# Mutating a nanobody against bacteriohemerythrin

The target is a bacteriohemerythrin from Anaerolineae. The site is a helical surface where aromatic side chains lie beside acidic ones.

Target sequence: MITWDDSMTTGVAEIDAQHKELIERYNAFAETLYSHTFMTLEAGELLDFLQFYAVWHFEREEECFHKYECPVAAANKEAHAEFIHKFGQFYEQWQTQGMKPELIRQTFAELGVWIANHIRKIDTELYPCYVAHSQQ

Starting binder, a 118-residue nanobody: QVQLVEYGGGSVQAGGYLRLSCVASGSTSSIMMMGWYRQAPGKERELVASIFTLGTTIYADSVKGRFTISRDNAKNTVYLQMNSLKPEDTAVYYCAARDRGLDPKDYWGQGTQVTVSS

Backbone model:
Amino acid sequence: MITWDDSMTTGVAEIDAQHKELIERYNAFAETLYSHTFMTLEAGELLDFLQFYAVWHFEREEECFHKYECPVAAANKEAHAEFIHKFGQFYEQWQTQGMKPELIRQTFAELGVWIANHIRKIDTELYPCYVAHSQQ
Amino acid sequence: QVQLVEYGGGSVQAGGYLRLSCVASGSTSSIMMMGWYRQAPGKERELVASIFTLGTTIYADSVKGRFTISRDNAKNTVYLQMNSLKPEDTAVYYCAARDRGLDPKDYWGQGTQVTVSS
Repeated sequence: MITWDDSMTTGVAEIDAQHKELIERYNAFAETLYSHTFMTLEAGELLDFLQFYAVWHFEREEECFHKYECPVAAANKEAHAEFIHKFGQFYEQWQTQGMKPELIRQTFAELGVWIANHIRKIDTELYPCYVAHSQQ
Repeated sequence: QVQLVEYGGGSVQAGGYLRLSCVASGSTSSIMMMGWYRQAPGKERELVASIFTLGTTIYADSVKGRFTISRDNAKNTVYLQMNSLKPEDTAVYYCAARDRGLDPKDYWGQGTQVTVSS
């Protein structure tokens, strides 16, 4: 589970809204792991949505970092590629029958830690870049 | 192979309404999502709305509250109800479909013009 707090606020309204949606959908799938419903069609659609939404969100965010000429733009793009790769590994593990529910929960929780840390460490630099760019 | 055909484009005045539909045919059993993208002159193609097989939806911020996506799985058809149209909604609207999987194939319709005059 990821709990939103002010340290995650980027200051760019559209990006903040997308981060909250991403967290909401991450948490929705995480709940299926605790309720033992993670192999249902509904749980699978949550993962398919999360995969699509994350990629779509990353593209919007990368466009903003590029537009505002942020110094961390390249690092952000590399971090997004890392997440997509790790998500792919999880998705394949989730599809494999016989995997213990506790291992699935642990592996998915690591994706959540990554999301929270990425938002706090990189994405919050977006607004300072915007302000600096606007003064040029 | 999946084929997508859009219907319902046209011209309306600001504040008006249009309903787009998109019919999918061919090998549709692997499609996990259908939706609408748009491209205005001089702009990049952007997501408008999408809907997954079980009904989960995504909307771009610019259309939330005004547009509604829906689907009829029996007819392999997706609809976009566009209310309270604005001149900035003027674009070519493309139906899109996406296969299930981590490296999914995307399918596109030919596009239909929507023009909203002030």

Every structure and outcome here is computed, and none is measured. Numbering runs sequentially along each chain and follows no antibody scheme.

At the start, the binder's CDR2 loop covers target Glu45, Phe49 and Phe52. CDR1 touches target Asp48, and CDR3 reaches target Gly88 and Tyr91. Both chains have a Phe52, and mutations always belong to the binder.

## 1. Met32Phe, Leu102Tyr

This pair likely disfavors complex formation, so the starting design remains the running best. In CDR1, Phe32 lies against target Asp48, as methionine does. In CDR3, Tyr102 keeps target Gly88 but trades Tyr91 for Glu92. Losing that aromatic neighbor may matter, though neither mutation is tested alone.

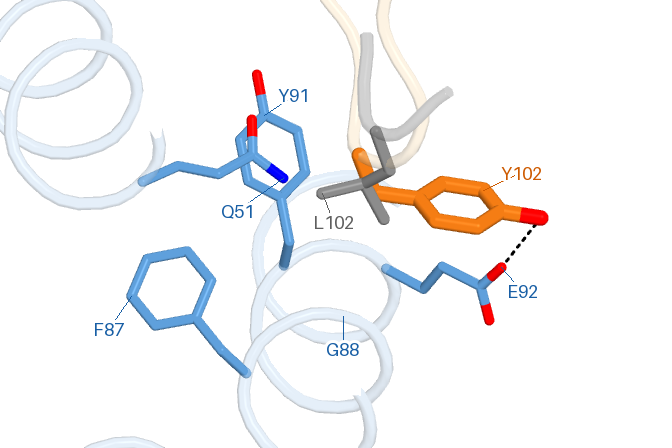
Leu102Tyr near target Gly88, Tyr91 and Glu92, with the old side chain gray, the new one orange and target residues blue. Here and below, any dashes link polar atoms that lie close in one sampled model; the text follows the consensus of the predictions, so the two can differ.

## 2. Ser50Tyr, Leu54Ile, Thr56Pro

With these CDR2 mutations, the binder is predicted to bind far less tightly, and no reliable pose emerges. In the running best, binder Ser50 grazes target Phe52, while binder Leu54 and Thr56 hydrogen-bond to target Glu45. Proline lacks both a hydroxyl and a backbone NH, so it may disrupt this network. The candidate is dropped.

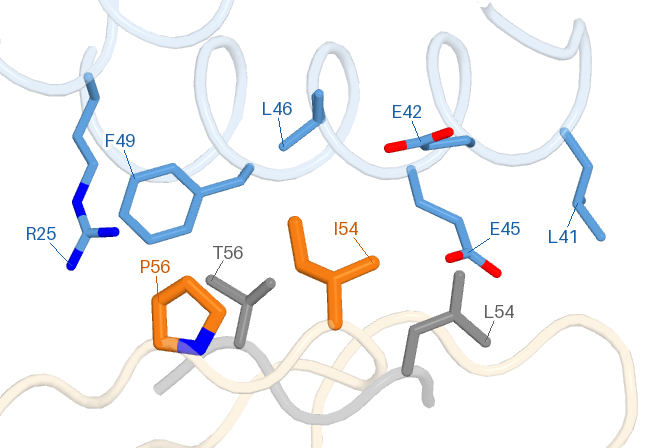
Leu54Ile and Thr56Pro near target Leu41, Glu45 and Phe49.

## 3. Phe52Ile, Arg98Thr

These mutations make the modelled binding far worse and are discarded. Binder Phe52, in CDR2, normally nests among target Glu45, Asp48, Phe49 and Phe52, and CDR3's Arg98 also leans on target Phe52. The candidate cannot be placed with confidence, but its smaller, branched side chains plausibly cover the aromatic patch less well.

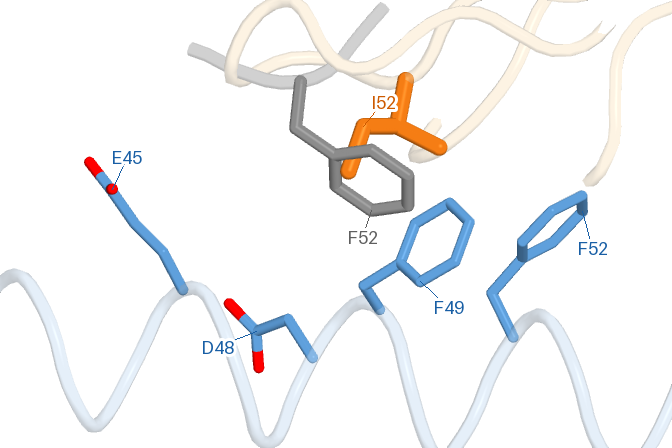
Phe52Ile among target Glu45, Asp48, Phe49 and Phe52.

## 4. Leu54Phe, Thr56Ser, Asp99Thr

The predicted consequence for complex formation is a gain. Binder Phe54 retains leucine's contacts with target Leu41, Glu42 and Glu45, including the backbone hydrogen bond, and its ring may cover them more fully. Binder Ser56 stays against target Phe49 but switches its hydrogen bonding from target Glu45 to Arg25.

CDR3 position 99 has no lasting contact either way, though shedding a negative charge could suit this acidic site. The credit cannot be divided, and all three mutations enter the running best.

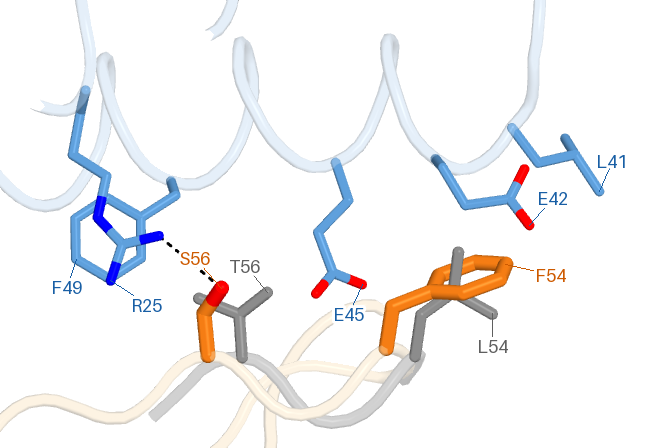
Leu54Phe and Thr56Ser near target Arg25, Leu41, Glu45 and Phe49.

## 5. Gly55Asp, Leu102Phe

The binder bearing this pair falls far below the running best in prediction and is set aside. In CDR2, Asp55 loses glycine's backbone hydrogen bond to target Glu45, possibly through repulsion between the acids. Binder Thr53 also loses its bond to that glutamate, and binder Phe52 leaves target Glu45 and Asp48, although binder Phe54 gains target Phe49. In CDR3, Phe102 keeps target Gly88 and Tyr91 but lacks the Glu92 contact that leucine now makes.

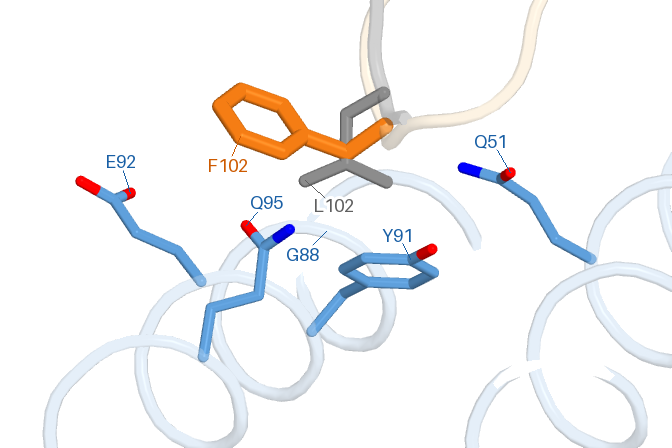
Leu102Phe near target Gly88, Tyr91 and Glu92.

## 6. Phe54Tyr, Ser56Tyr, Leu102Tyr

For this candidate, we'd expect binding to be much weaker than the running best's. The pose shifts: binder Tyr54 retains only its packing against target Glu45, binder Tyr56 finds no stable partner, and framework Leu47 leaves target Phe52 and Trp56. Binder Tyr102 hydrogen-bonds to target Glu92, and other CDR1 and CDR3 contacts form, but these apparently fail to compensate. Nothing carries forward.

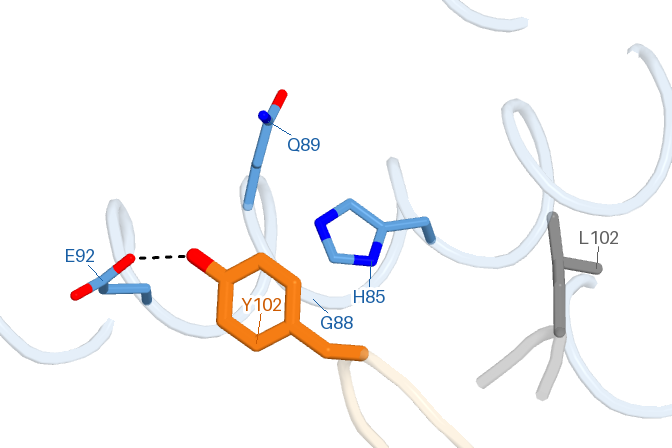
Leu102Tyr near target His85, Gly88, Gln89 and Glu92, with the old binder overlaid on the new pose.

## 7. Met32Ala, Asp103Arg

This pair likely favors complex formation, and both mutations join the running best. Binder Ala32 only brushes target Glu45 and Asp48, whereas methionine rests against Asp48. CDR3 position 103 has no persistent contact before or after.

The gains lie nearby in CDR3: Arg100 meets target Leu41, while Gly101 and Leu102 form backbone hydrogen bonds to target Asp48 and Gln51, respectively. Binder Gly55 loses its bond to target Glu45. Alanine may leave room for CDR3 to settle, and the charge reversal may complement the acidic surface, but neither effect is isolated.

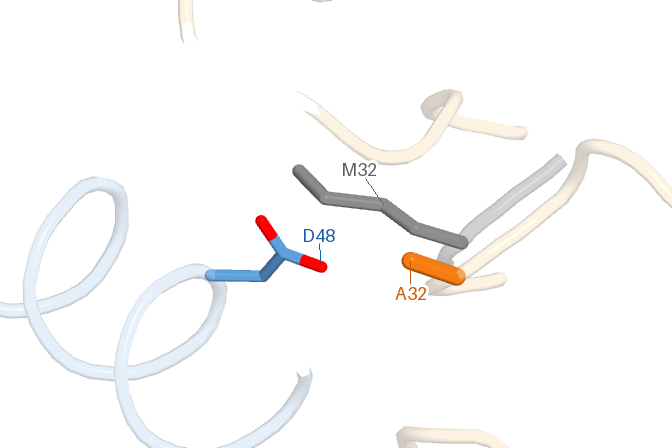
Met32Ala beside target Asp48.

## 8. Phe52Tyr, Phe54Tyr

With these mutations, the binder is predicted to hold the target far less tightly, and the running best stands. Both original CDR2 rings press against target Glu45 and its neighbors. Added hydroxyls may crowd the fit or be costly to bury, though there is no dependable pose to check.

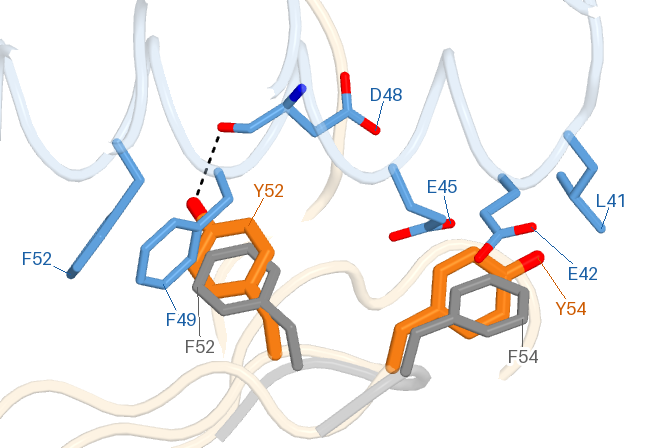
Phe52Tyr and Phe54Tyr near target Leu41, Glu45, Phe49 and Phe52.

## 9. Gly55Pro, Ser56Thr, Arg98Asn

These mutations make computed binding far worse and are not kept. The pose is uncertain, so the fate of binder Ser56's bond to target Arg25 is unknown. Proline may strain CDR2 where glycine skims target Glu45, and asparagine may be too short to replace arginine against target Phe52. Threonine is a less obvious suspect, since the starting binder accommodates it at 56.

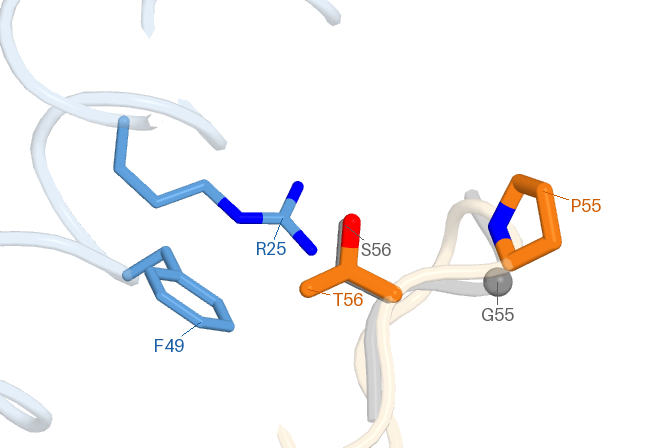
Ser56Thr and Gly55Pro near target Arg25 and Phe49, with the candidate overlaid on the earlier pose.

## 10. Phe54Lys, Arg100Tyr, Pro104Thr

The predicted effect on complex formation is a large loss, leaving the running best unchanged. Binder Lys54 lies along target Glu42 and Glu45 without a salt bridge. Binder positions 54 and 100 both lose target Leu41, and positions 53 and 54 lose their backbone bonds to target Glu45. A new hydrogen bond from binder Tyr100 to that glutamate seems insufficient. In CDR3, Thr104, like proline, only grazes target Gln51.

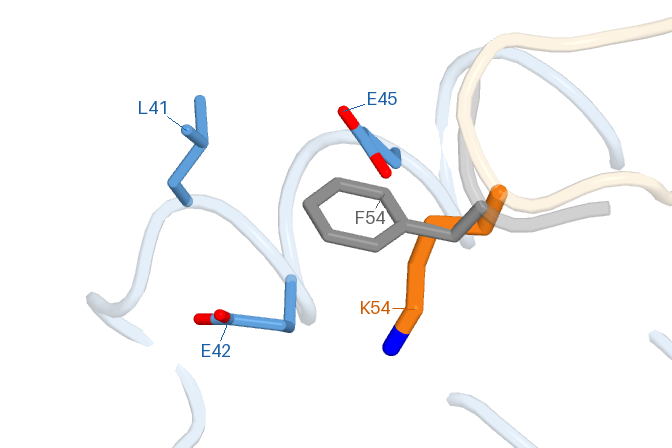
Phe54Lys near target Leu41, Glu42 and Glu45.

## 11. Tyr59Phe, Arg100His, Pro104Asp

The binder bearing these mutations is predicted to underperform the running best by a wide margin and is dropped. No trustworthy pose results. Beforehand, binder Tyr59 (CDR2) and Pro104 make only glancing contact with target Trp56 and Gln51, respectively, and binder Arg100 rests on target Leu41. These contacts explain little, although a less positive CDR3 may suit the site poorly.

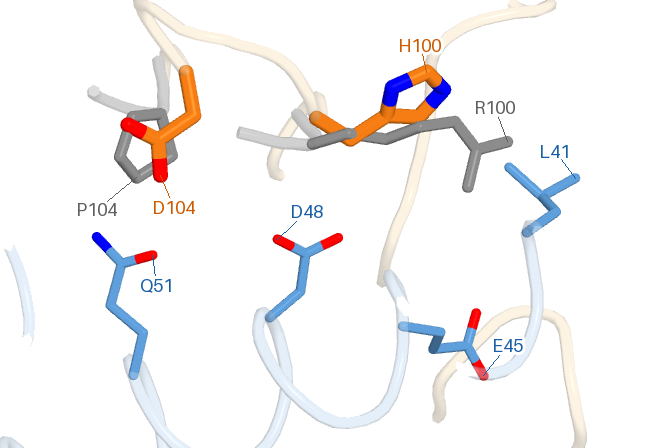
Arg100His and Pro104Asp near target Leu41, Asp48 and Gln51, with the candidate overlaid on the earlier pose.

## 12. Phe54Leu, Leu102Lys

Here we'd expect weaker binding than the running best's, so neither mutation stays. Binder Leu54 keeps phenylalanine's partners, while binder Gly55 and Ser56 regain backbone bonds to target Glu45 and the bond to target Arg25 disappears. Binder Lys102 forms a salt bridge with target Glu92 but gives up target Tyr91 and the backbone bond to Gln51. The charge pair may be worth less than leucine's fit.

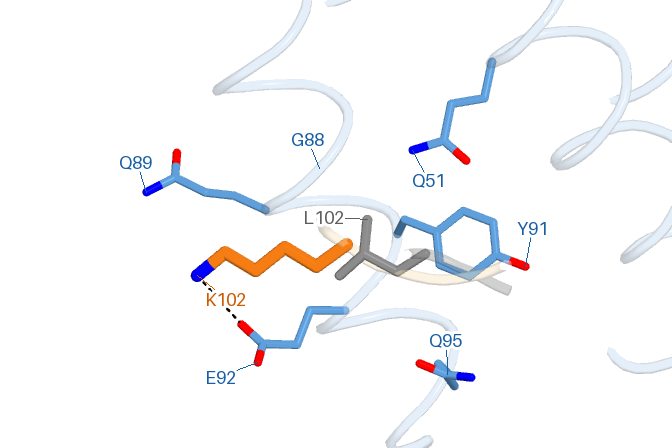
Leu102Lys near target Gln51, Tyr91 and Glu92.

## 13. Gly55Lys, Gly101Leu, Pro104Gln

This combination likely disfavors complex formation strongly and is discarded, with its pose unresolved. In the running best, binder Gly101 makes backbone hydrogen bonds to target Asp48 and Tyr91, a close approach that leucine could obstruct. Binder Gly55 and Pro104 hardly reach the target but may help shape their loops.

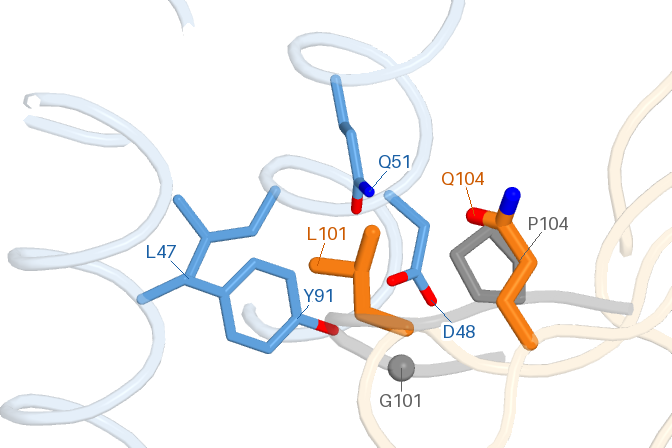
Gly101Leu and Pro104Gln near target Asp48, Gln51 and Tyr91, with the candidate overlaid on the earlier pose.

## 14. Phe54Gly, Arg98Ala

With this pair, the modelled binder appears to bind far less tightly, and the running best holds. Binder Gly54 merely skims target Glu45, and binder Ala98 no longer reaches target Phe52. Binder Phe52 also loses target Glu45 and Asp48, and binder Thr53 loses its backbone bond. The removed side chains may therefore help seat their neighbors.

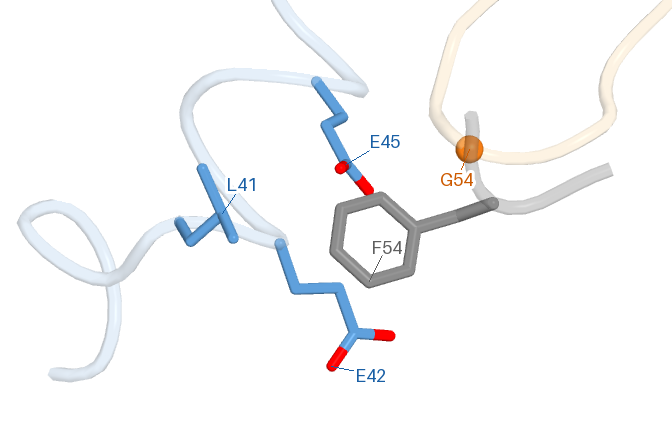
Phe54Gly near target Leu41, Glu42 and Glu45.

## 15. Thr53Ile, Arg100Tyr, Gly101Asp

These mutations make predicted binding far worse and are not retained. The original residues supply CDR2's Thr53 backbone bond to target Glu45 and CDR3's contacts with target Leu41, Asp48 and Tyr91. Binder Asp101 could bring bulk and like charge close to target Asp48, but without a credible pose this remains an inference.

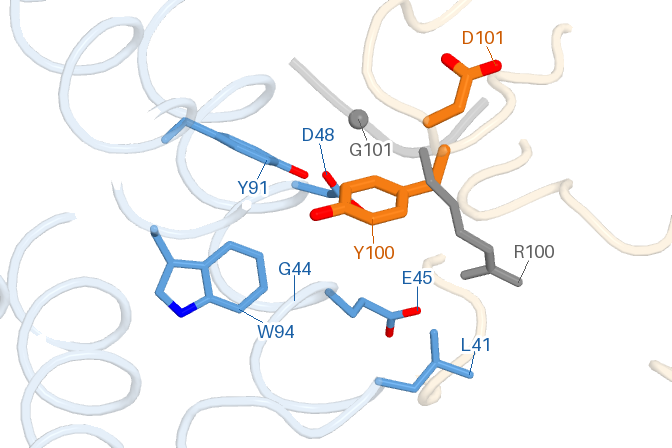
Arg100Tyr and Gly101Asp near target Leu41, Asp48 and Tyr91, with the candidate overlaid on the earlier pose.

## The overall best

Candidate 7 is the overall best, carrying Met32Ala, Leu54Phe, Thr56Ser, Asp99Thr and Asp103Arg. It ranks far above the start, and its interface is predicted with confidence.

Final sequence: QVQLVEYGGGSVQAGGYLRLSCVASGSTSSIAMMGWYRQAPGKERELVASIFTFGSTIYADSVKGRFTISRDNAKNTVYLQMNSLKPEDTAVYYCAARTRGLRPKDYWGQGTQVTVSS

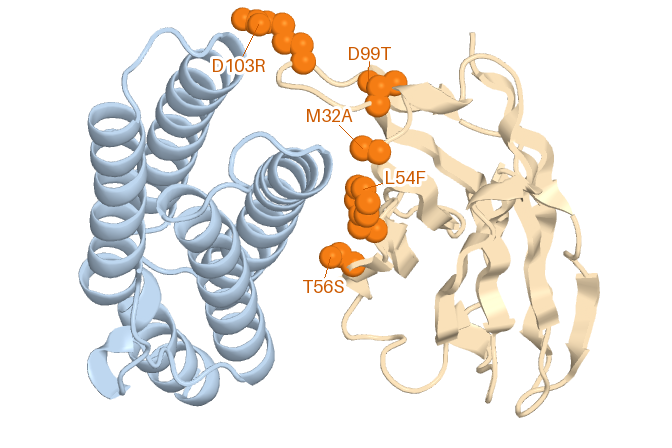
The final complex, with the target pale blue, the binder pale orange and side chains that differ from the start as orange spheres.

## What this target wants from a binder

The predictions favor nonpolar cover for target Phe49, Phe52, Tyr53 and Trp56, supplied by binder Met33, Leu47, Phe52 and Ile58, alongside the long side chain of Arg98. In CDR2, they favor backbone bonds from positions 53 and 54 to target Glu45, with phenylalanine at 54, glycine at 55 and a small hydroxyl side chain at 56.

In CDR3, they favor Arg100 against target Leu41, glycine at 101 for backbone bonding, and leucine at 102 against target Gly88, Tyr91 and Glu92. A small residue at binder position 32 and fewer acids in CDR3 accompany the improvements.

Because every candidate combines mutations, these preferences are inferred. The predictions argue against proline in CDR2, tyrosine at binder positions 52 or 54, shortening binder Arg98 or Arg100, and replacing binder Gly55 or Gly101. They also disfavor lysines that meet the target's acids at the expense of packing and backbone hydrogen bonds.